Interviewer: The target is the PfpI endopeptidase domain of Arabidopsis thaliana DJ-1 homolog A: PQILVPIAEESEEIEAIALVDILRRAKANVVIAAVGNSLEVEGSRKAKLVAEVLLDEVAEKSFDLIVLPGGLNGAQRFASCEKLVNMLRKQAEANKPYGGICASPAYVFEPNGLLKGKKATTHPVVSDKLSDKSHIEHRVVVDGNVITSRAPGTAMEFSLAIVEKFY

The starting design is an 88-residue minibinder: GAEAKARRQLLPEYQFADVAFRAFRKLNQRLRRVLRSGSGTPQEIADIKEFLRFLVGFVMQYPGIADELVREEPDAAVRAGFRRIAAQ

Predicted structure:
Amino acid sequence: PQILVPIAEESEEIEAIALVDILRRAKANVVIAAVGNSLEVEGSRKAKLVAEVLLDEVAEKSFDLIVLPGGLNGAQRFASCEKLVNMLRKQAEANKPYGGICASPAYVFEPNGLLKGKKATTHPVVSDKLSDKSHIEHRVVVDGNVITSRAPGTAMEFSLAIVEKFY
Amino acid sequence: GAEAKARRQLLPEYQFADVAFRAFRKLNQRLRRVLRSGSGTPQEIADIKEFLRFLVGFVMQYPGIADELVREEPDAAVRAGFRRIAAQ
């Protein structure tokens, strides 16, 4: 499967790398795409991450899964990236999988209607932003085509739940 | 009892081991299908086997939980596959 993992300035490094590592062990073709005009981004804890492509270069491509790491500021940069939000809308319209961890469900998915009718979770600090709070204490939530999780401490579980869903 | 088991299933370590075990089940079943059909390359088979060992390692961080998950697994081949790797 073709999986898009976007990264941005201040993305959460543990979450981004856990997704890439686990999904590649499962033999997914993971594309690491940087939001913005530079392949090099600095994560929330100052690790320099080097993406393989710019998001703009793959914005018209179709993916079997689009999955977002978090970071409070990283998720805000995702939310401000019109191309990424449009790709997620297309994913949702096609009933194809998408997911996010940490702040991304609250900052990216919820404001864009991408959690409508779906159970989800997000980082505890921003869980009040989810309209449906029935599952906000769950570590990983899988509801149809939407997969969400909470924090760096659940990044491995999140990634493994994606493996379970695709196999 | 049932209440104690339900509380244990809410523990973070239980939830982690459980999802790792469920991923193991899926990959084990895939490996068996690939071997039965002859459809995989030797490298693909080796990669699946390596990932299965990786998953067993995650579950075995919590040996008591692992024992419970294996014992309650209805698929005998999944149980045997897990136990074989765990014994290595």

Where do they meet?

Designer: The binder's second and third helices cover a largely helical site. The target offers nonpolar surface at Ile22, Ala26, Met156, Leu160, Ala161 and Val163, alongside Tyr167 and the charged Arg25, Lys27, Arg139, Glu157 and Glu164. All structures and outcomes here are computed, not measured.

Interviewer: The first variant changes the binder's proline 12 to tryptophan, alanine 20 to phenylalanine and phenylalanine 51 to glutamate. What happens?

Designer: The proline rests on target Arg139, the alanine grazes Leu160, and the phenylalanine lies against Arg25, Ala26 and Val163. The variant ranks far worse, with no reliable pose. Burying a charge may hurt, but the substitutions aren't separated here.

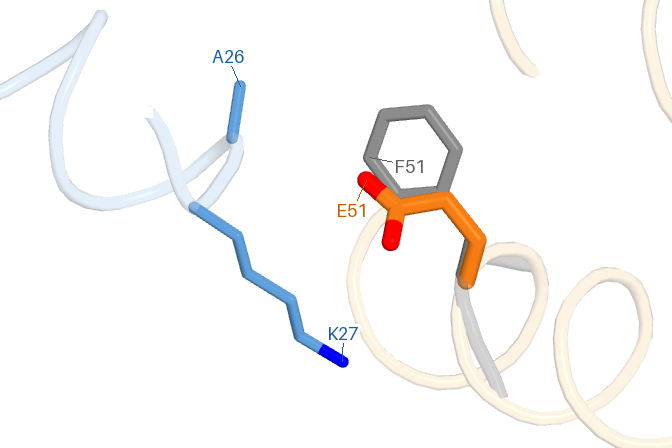
Phenylalanine 51 to glutamate near target Ala26 and Lys27, with the old binder overlaid on the new pose: old side chain gray, new orange, target residues blue. Dashes in these pictures mark polar contacts in a single prediction; the text follows the consensus of the predictions, so the two can differ.

Interviewer: What about arginine 22 to histidine, arginine 30 to glutamine and phenylalanine 51 to tryptophan?

Designer: Binder Arg22 forms a salt bridge with target Glu164, binder Arg30 hydrogen-bonds to target Tyr167, and the phenylalanine sits as before. This ranks far worse too, and cannot be confidently placed. Lost polar contacts or an oversized ring could be responsible.

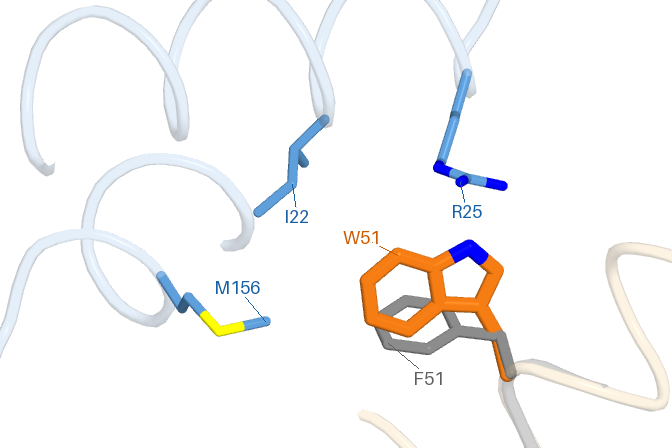
Phenylalanine 51 to tryptophan near target Ile22, Arg25 and Met156, with the old binder overlaid on the new pose.

Interviewer: And phenylalanine 54 to tyrosine?

Designer: That ring leans on target Ile22 and Arg25. Tyrosine ranks better and enters the working design. Of those partners it keeps Arg25, while binder Leu27 gains target Val163 and binder Phe58 loses target Leu160. A hydroxyl may suit this polar neighbourhood, though no new hydrogen bond appears.

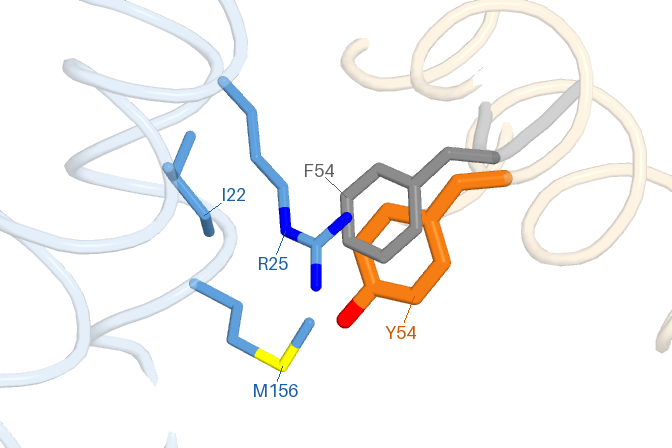
Phenylalanine 54 to tyrosine, with target Ile22, Arg25 and Met156.

Interviewer: How do proline 12 to aspartate and aspartate 47 to tyrosine fare?

Designer: The proline touches target Arg139, and the original aspartate pairs with target Lys27. Together the substitutions rank far worse, leaving the pose uncertain. Losing the salt bridge or proline's backbone constraint could each contribute.

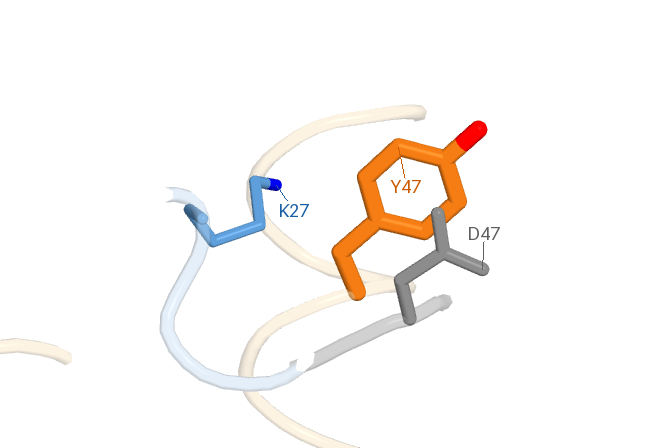
Aspartate 47 to tyrosine beside target Lys27.

Interviewer: Take leucine 27 to valine, isoleucine 48 to alanine and phenylalanine 58 to leucine.

Designer: On the target, the leucine contacts Val163 and Tyr167, the isoleucine Lys27, and the phenylalanine Met156. This variant ranks far better and becomes the working design. Binder Leu58 reaches both target Met156 and Leu160, the valine only brushes Val163, and the alanine has no steady partner. Binder Gln15 and Phe51 pick up target Arg139 and Val163 respectively, while binder Arg30 loses its hydrogen bond. Smaller side chains may let the helices settle, but no single substitution can take the credit.

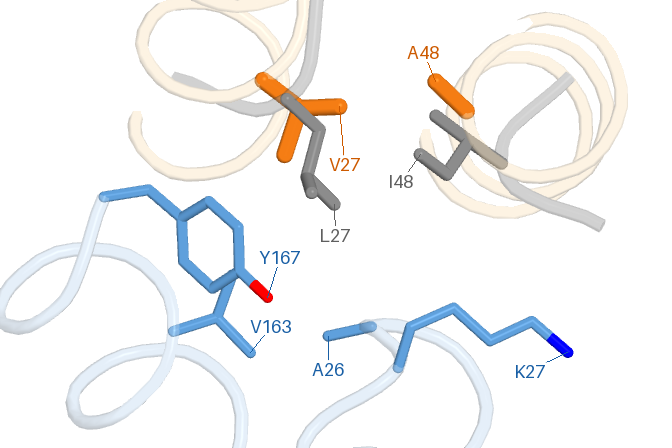
Leucine 27 to valine and isoleucine 48 to alanine, with target Ala26, Lys27, Val163 and Tyr167.

Interviewer: What does tyrosine 54 to glutamate do?

Designer: It removes the ring lying against target Arg25. The result ranks far worse, without a dependable pose. Glutamate could in principle pair with arginine, so this suggests that ring packing matters more here than opposite charge.

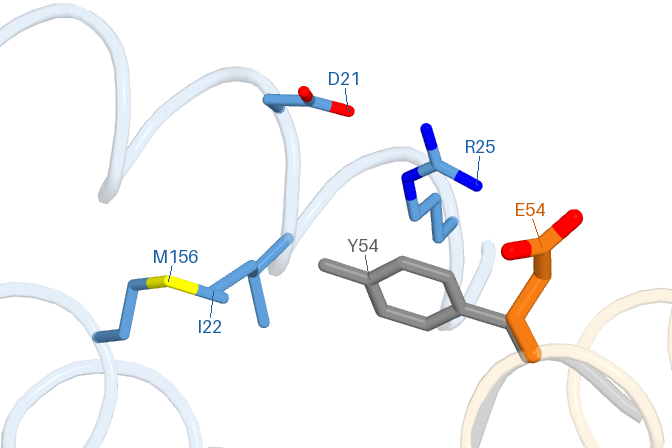
Tyrosine 54 to glutamate, with target Asp21, Ile22, Arg25 and Met156.

Interviewer: And leucine 10 to alanine with alanine 23 to valine?

Designer: The leucine, in the first helix, has no lasting target contact; the alanine touches target Val163. The pair ranks slightly better, and both are carried forward. The valine spans target Leu160, Val163 and Glu164, and binder Lys26 gains a hydrogen bond to that glutamate's backbone. Fuller packing is a plausible reason, though the valine isn't tested alone.

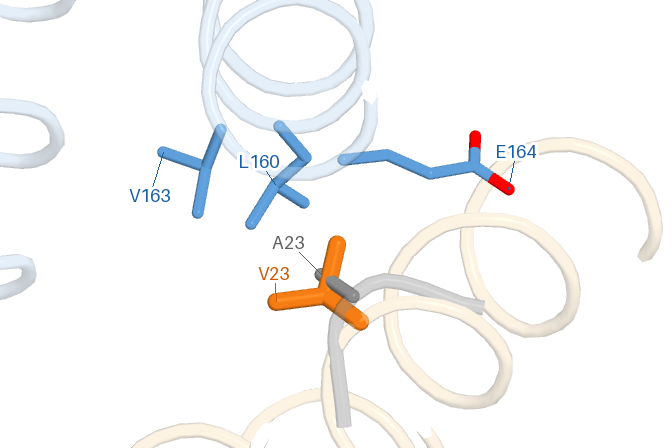
Alanine 23 to valine, with target Leu160, Val163 and Glu164.

Interviewer: What about proline 12 to tryptophan by itself?

Designer: The proline still sits against target Arg139. Replacing it ranks far worse, and no convincing pose emerges. Since the aspartate-containing variant also fares badly, proline's compact shape or backbone constraint may be what counts.

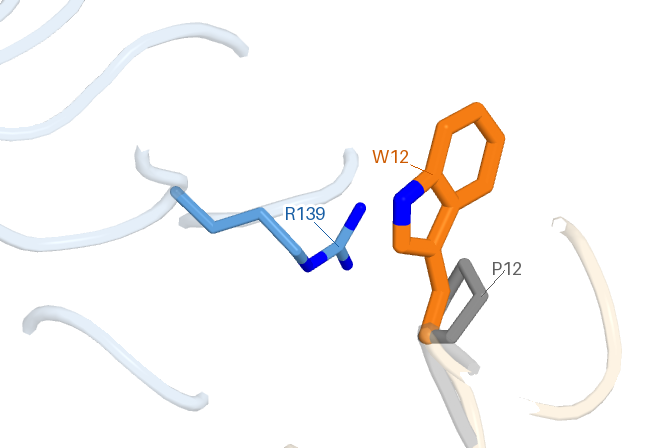
Proline 12 to tryptophan beside target Arg139.

Interviewer: And aspartate 47 to tyrosine by itself?

Designer: The aspartate makes the salt bridge to target Lys27. Tyrosine ranks worse. It still touches the lysine but cannot pair with its charge, which probably explains the cost.

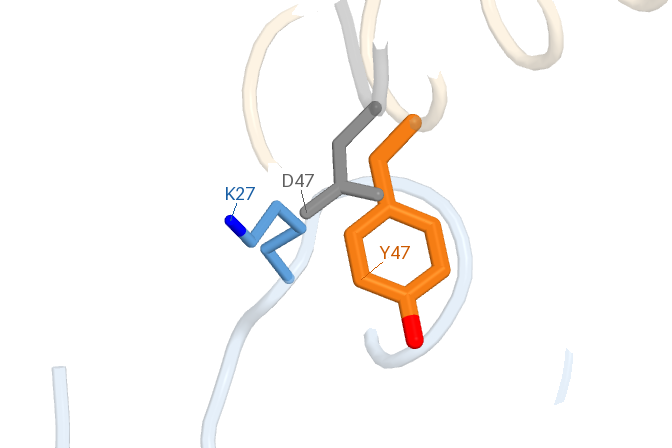
Aspartate 47 to tyrosine, with target Lys27.

Interviewer: Next come asparagine 28 to phenylalanine, arginine 30 to lysine and arginine 32 to glutamine.

Designer: Of these, only Arg30 steadily contacts the target, at Tyr167. The ranking is about the same, so the working design stays. Lysine keeps that contact and the other two remain unengaged, which may explain the indifference. Binder Val19 and Val23 lose target Ala161 and Val163 respectively, at no evident cost.

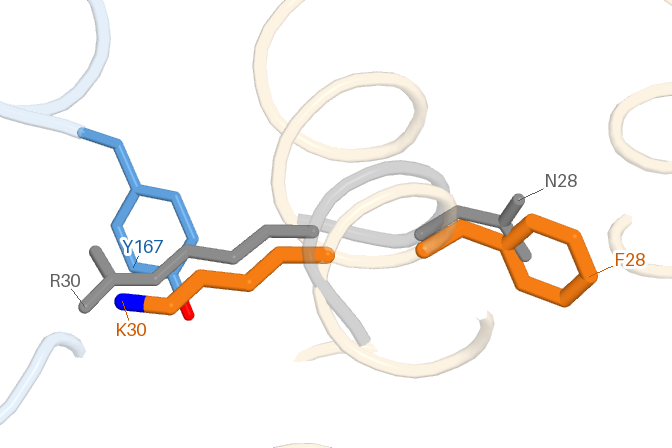
Arginine 30 to lysine and asparagine 28 to phenylalanine, with target Tyr167.

Interviewer: Suppose arginine 30 to lysine comes with glutamate 72 to aspartate?

Designer: The arginine rests on target Tyr167; the glutamate, in the fourth helix, has no regular target partner. This ranks about level and isn't kept. Lysine again meets Tyr167 and aspartate stays uninvolved, so either long, basic side chain seems adequate at position 30.

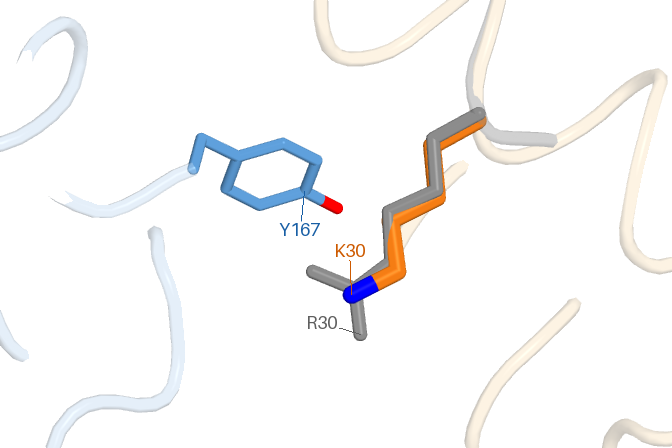
Arginine 30 to lysine beside target Tyr167.

Interviewer: How about valine 27 to tryptophan?

Designer: In the working design, that valine touches target Tyr167. The variant ranks worse. Tryptophan reaches both Val163 and Tyr167, but binder Val23, Lys26 and Arg30 lose their packing against target Val163, Glu164 and Tyr167 respectively. The large ring appears to crowd out its neighbours.

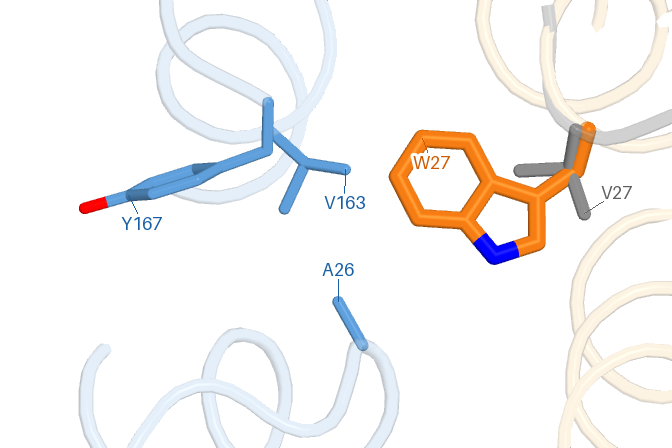
Valine 27 to tryptophan, with target Ala26, Val163 and Tyr167.

Interviewer: And valine 19 to arginine with phenylalanine 51 to leucine?

Designer: The valine covers target Glu157, Leu160 and Ala161; the phenylalanine covers Arg25, Ala26 and Val163. The ranking hardly moves, and neither is adopted. Arginine keeps the valine's partners and adds a salt bridge to target Glu164, while leucine trades Val163 for Tyr167. Binder Phe16 and Tyr54 gain target Leu160 and Ile22 respectively, but binder Lys26 stops packing against target Glu164. Gains and losses may cancel.

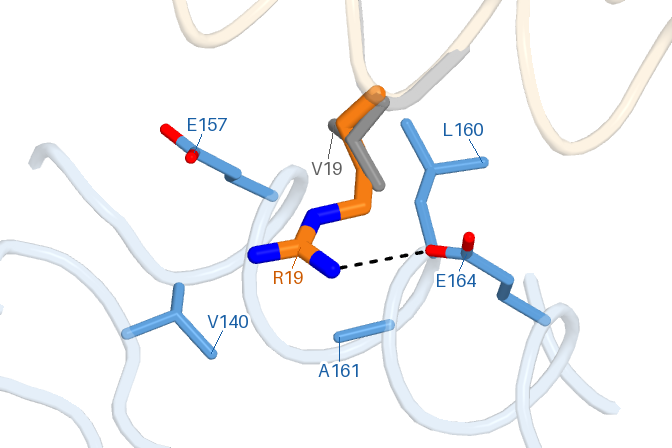
Valine 19 to arginine, with target Glu157, Leu160, Ala161 and Glu164.

Interviewer: What follows from phenylalanine 16 to arginine and leucine 58 to valine?

Designer: Both original residues touch target Met156, with the phenylalanine also on Glu157 and the leucine on Leu160. This combination ranks worse. Arginine keeps the ring's partners, forms a salt bridge with target Glu157 and hydrogen-bonds to the Gly153 backbone, but approaches the positive Arg139. The new valine loses target Leu160, and binder Val19 and Val23 lose target Ala161 and Val163. Repulsion or thinner packing may outweigh the new bonds.

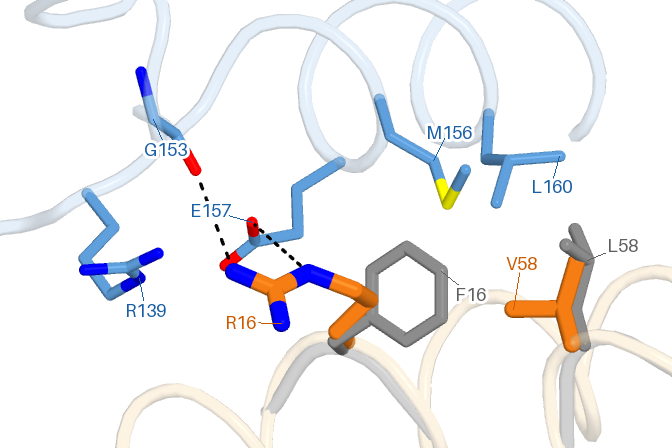
Phenylalanine 16 to arginine and leucine 58 to valine, with target Arg139, Gly153, Met156, Glu157 and Leu160.

Interviewer: And phenylalanine 16 to lysine alone?

Designer: The ring again starts on target Met156 and Glu157. Lysine ranks about the same and isn't retained. It keeps Glu157 and sits near the like charge of target Arg139. Binder Tyr54 gains target Ile22, while binder Val19 and Val23 lose the same contacts as before. A positive charge thus seems tolerable, hinting that the shorter side chain at 58 hurts the previous variant, although lysine is not arginine.

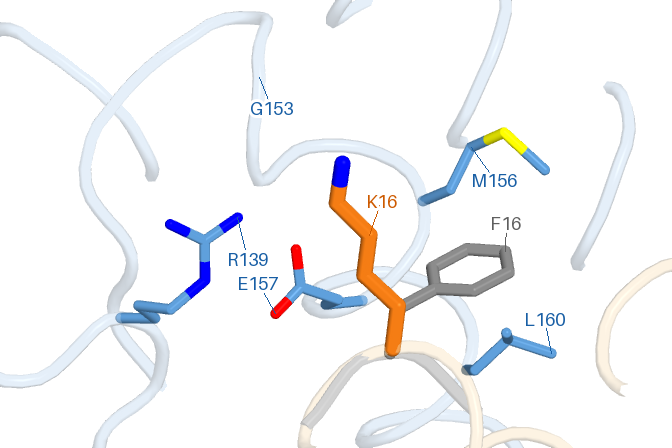
Phenylalanine 16 to lysine, with target Arg139, Met156 and Glu157.

Interviewer: Which design comes out best overall?

Designer: The one carrying Ala10, Val23, Val27, Ala48, Tyr54 and Leu58. It ranks far better than the start and has a confidently predicted interface: GAEAKARRQALPEYQFADVAFRVFRKVNQRLRRVLRSGSGTPQEIADAKEFLRYLVGLVMQYPGIADELVREEPDAAVRAGFRRIAAQ

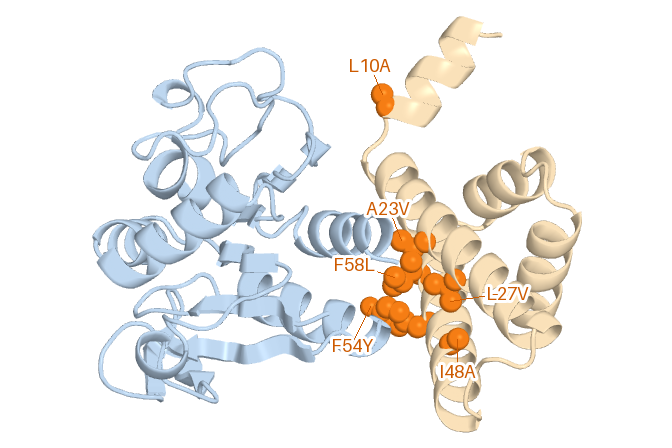
The final complex, target pale blue and binder pale orange, with side chains that differ from the start as orange spheres.

Interviewer: So what does this target want from a binder?

Designer: The predictions favor moderately sized nonpolar side chains, such as binder Val23, Val27 and Leu58, over target Met156, Leu160, Val163 and Tyr167. They also favor binder Pro12 against target Arg139, a tyrosine at 54 against target Arg25, and an aspartate at 47 paired with target Lys27. Binder Arg22 and Lys26 engage target Glu164, and binder Phe51 covers target Ala26, though none is tested alone. Binder positions 16, 19 and 30 appear more tolerant.

They disfavor tryptophan at binder positions 12 or 27, glutamate at 54 and losing the salt bridge at 47. Less certainly, they argue against charge or extra bulk at 51, and against going shorter than leucine at 58.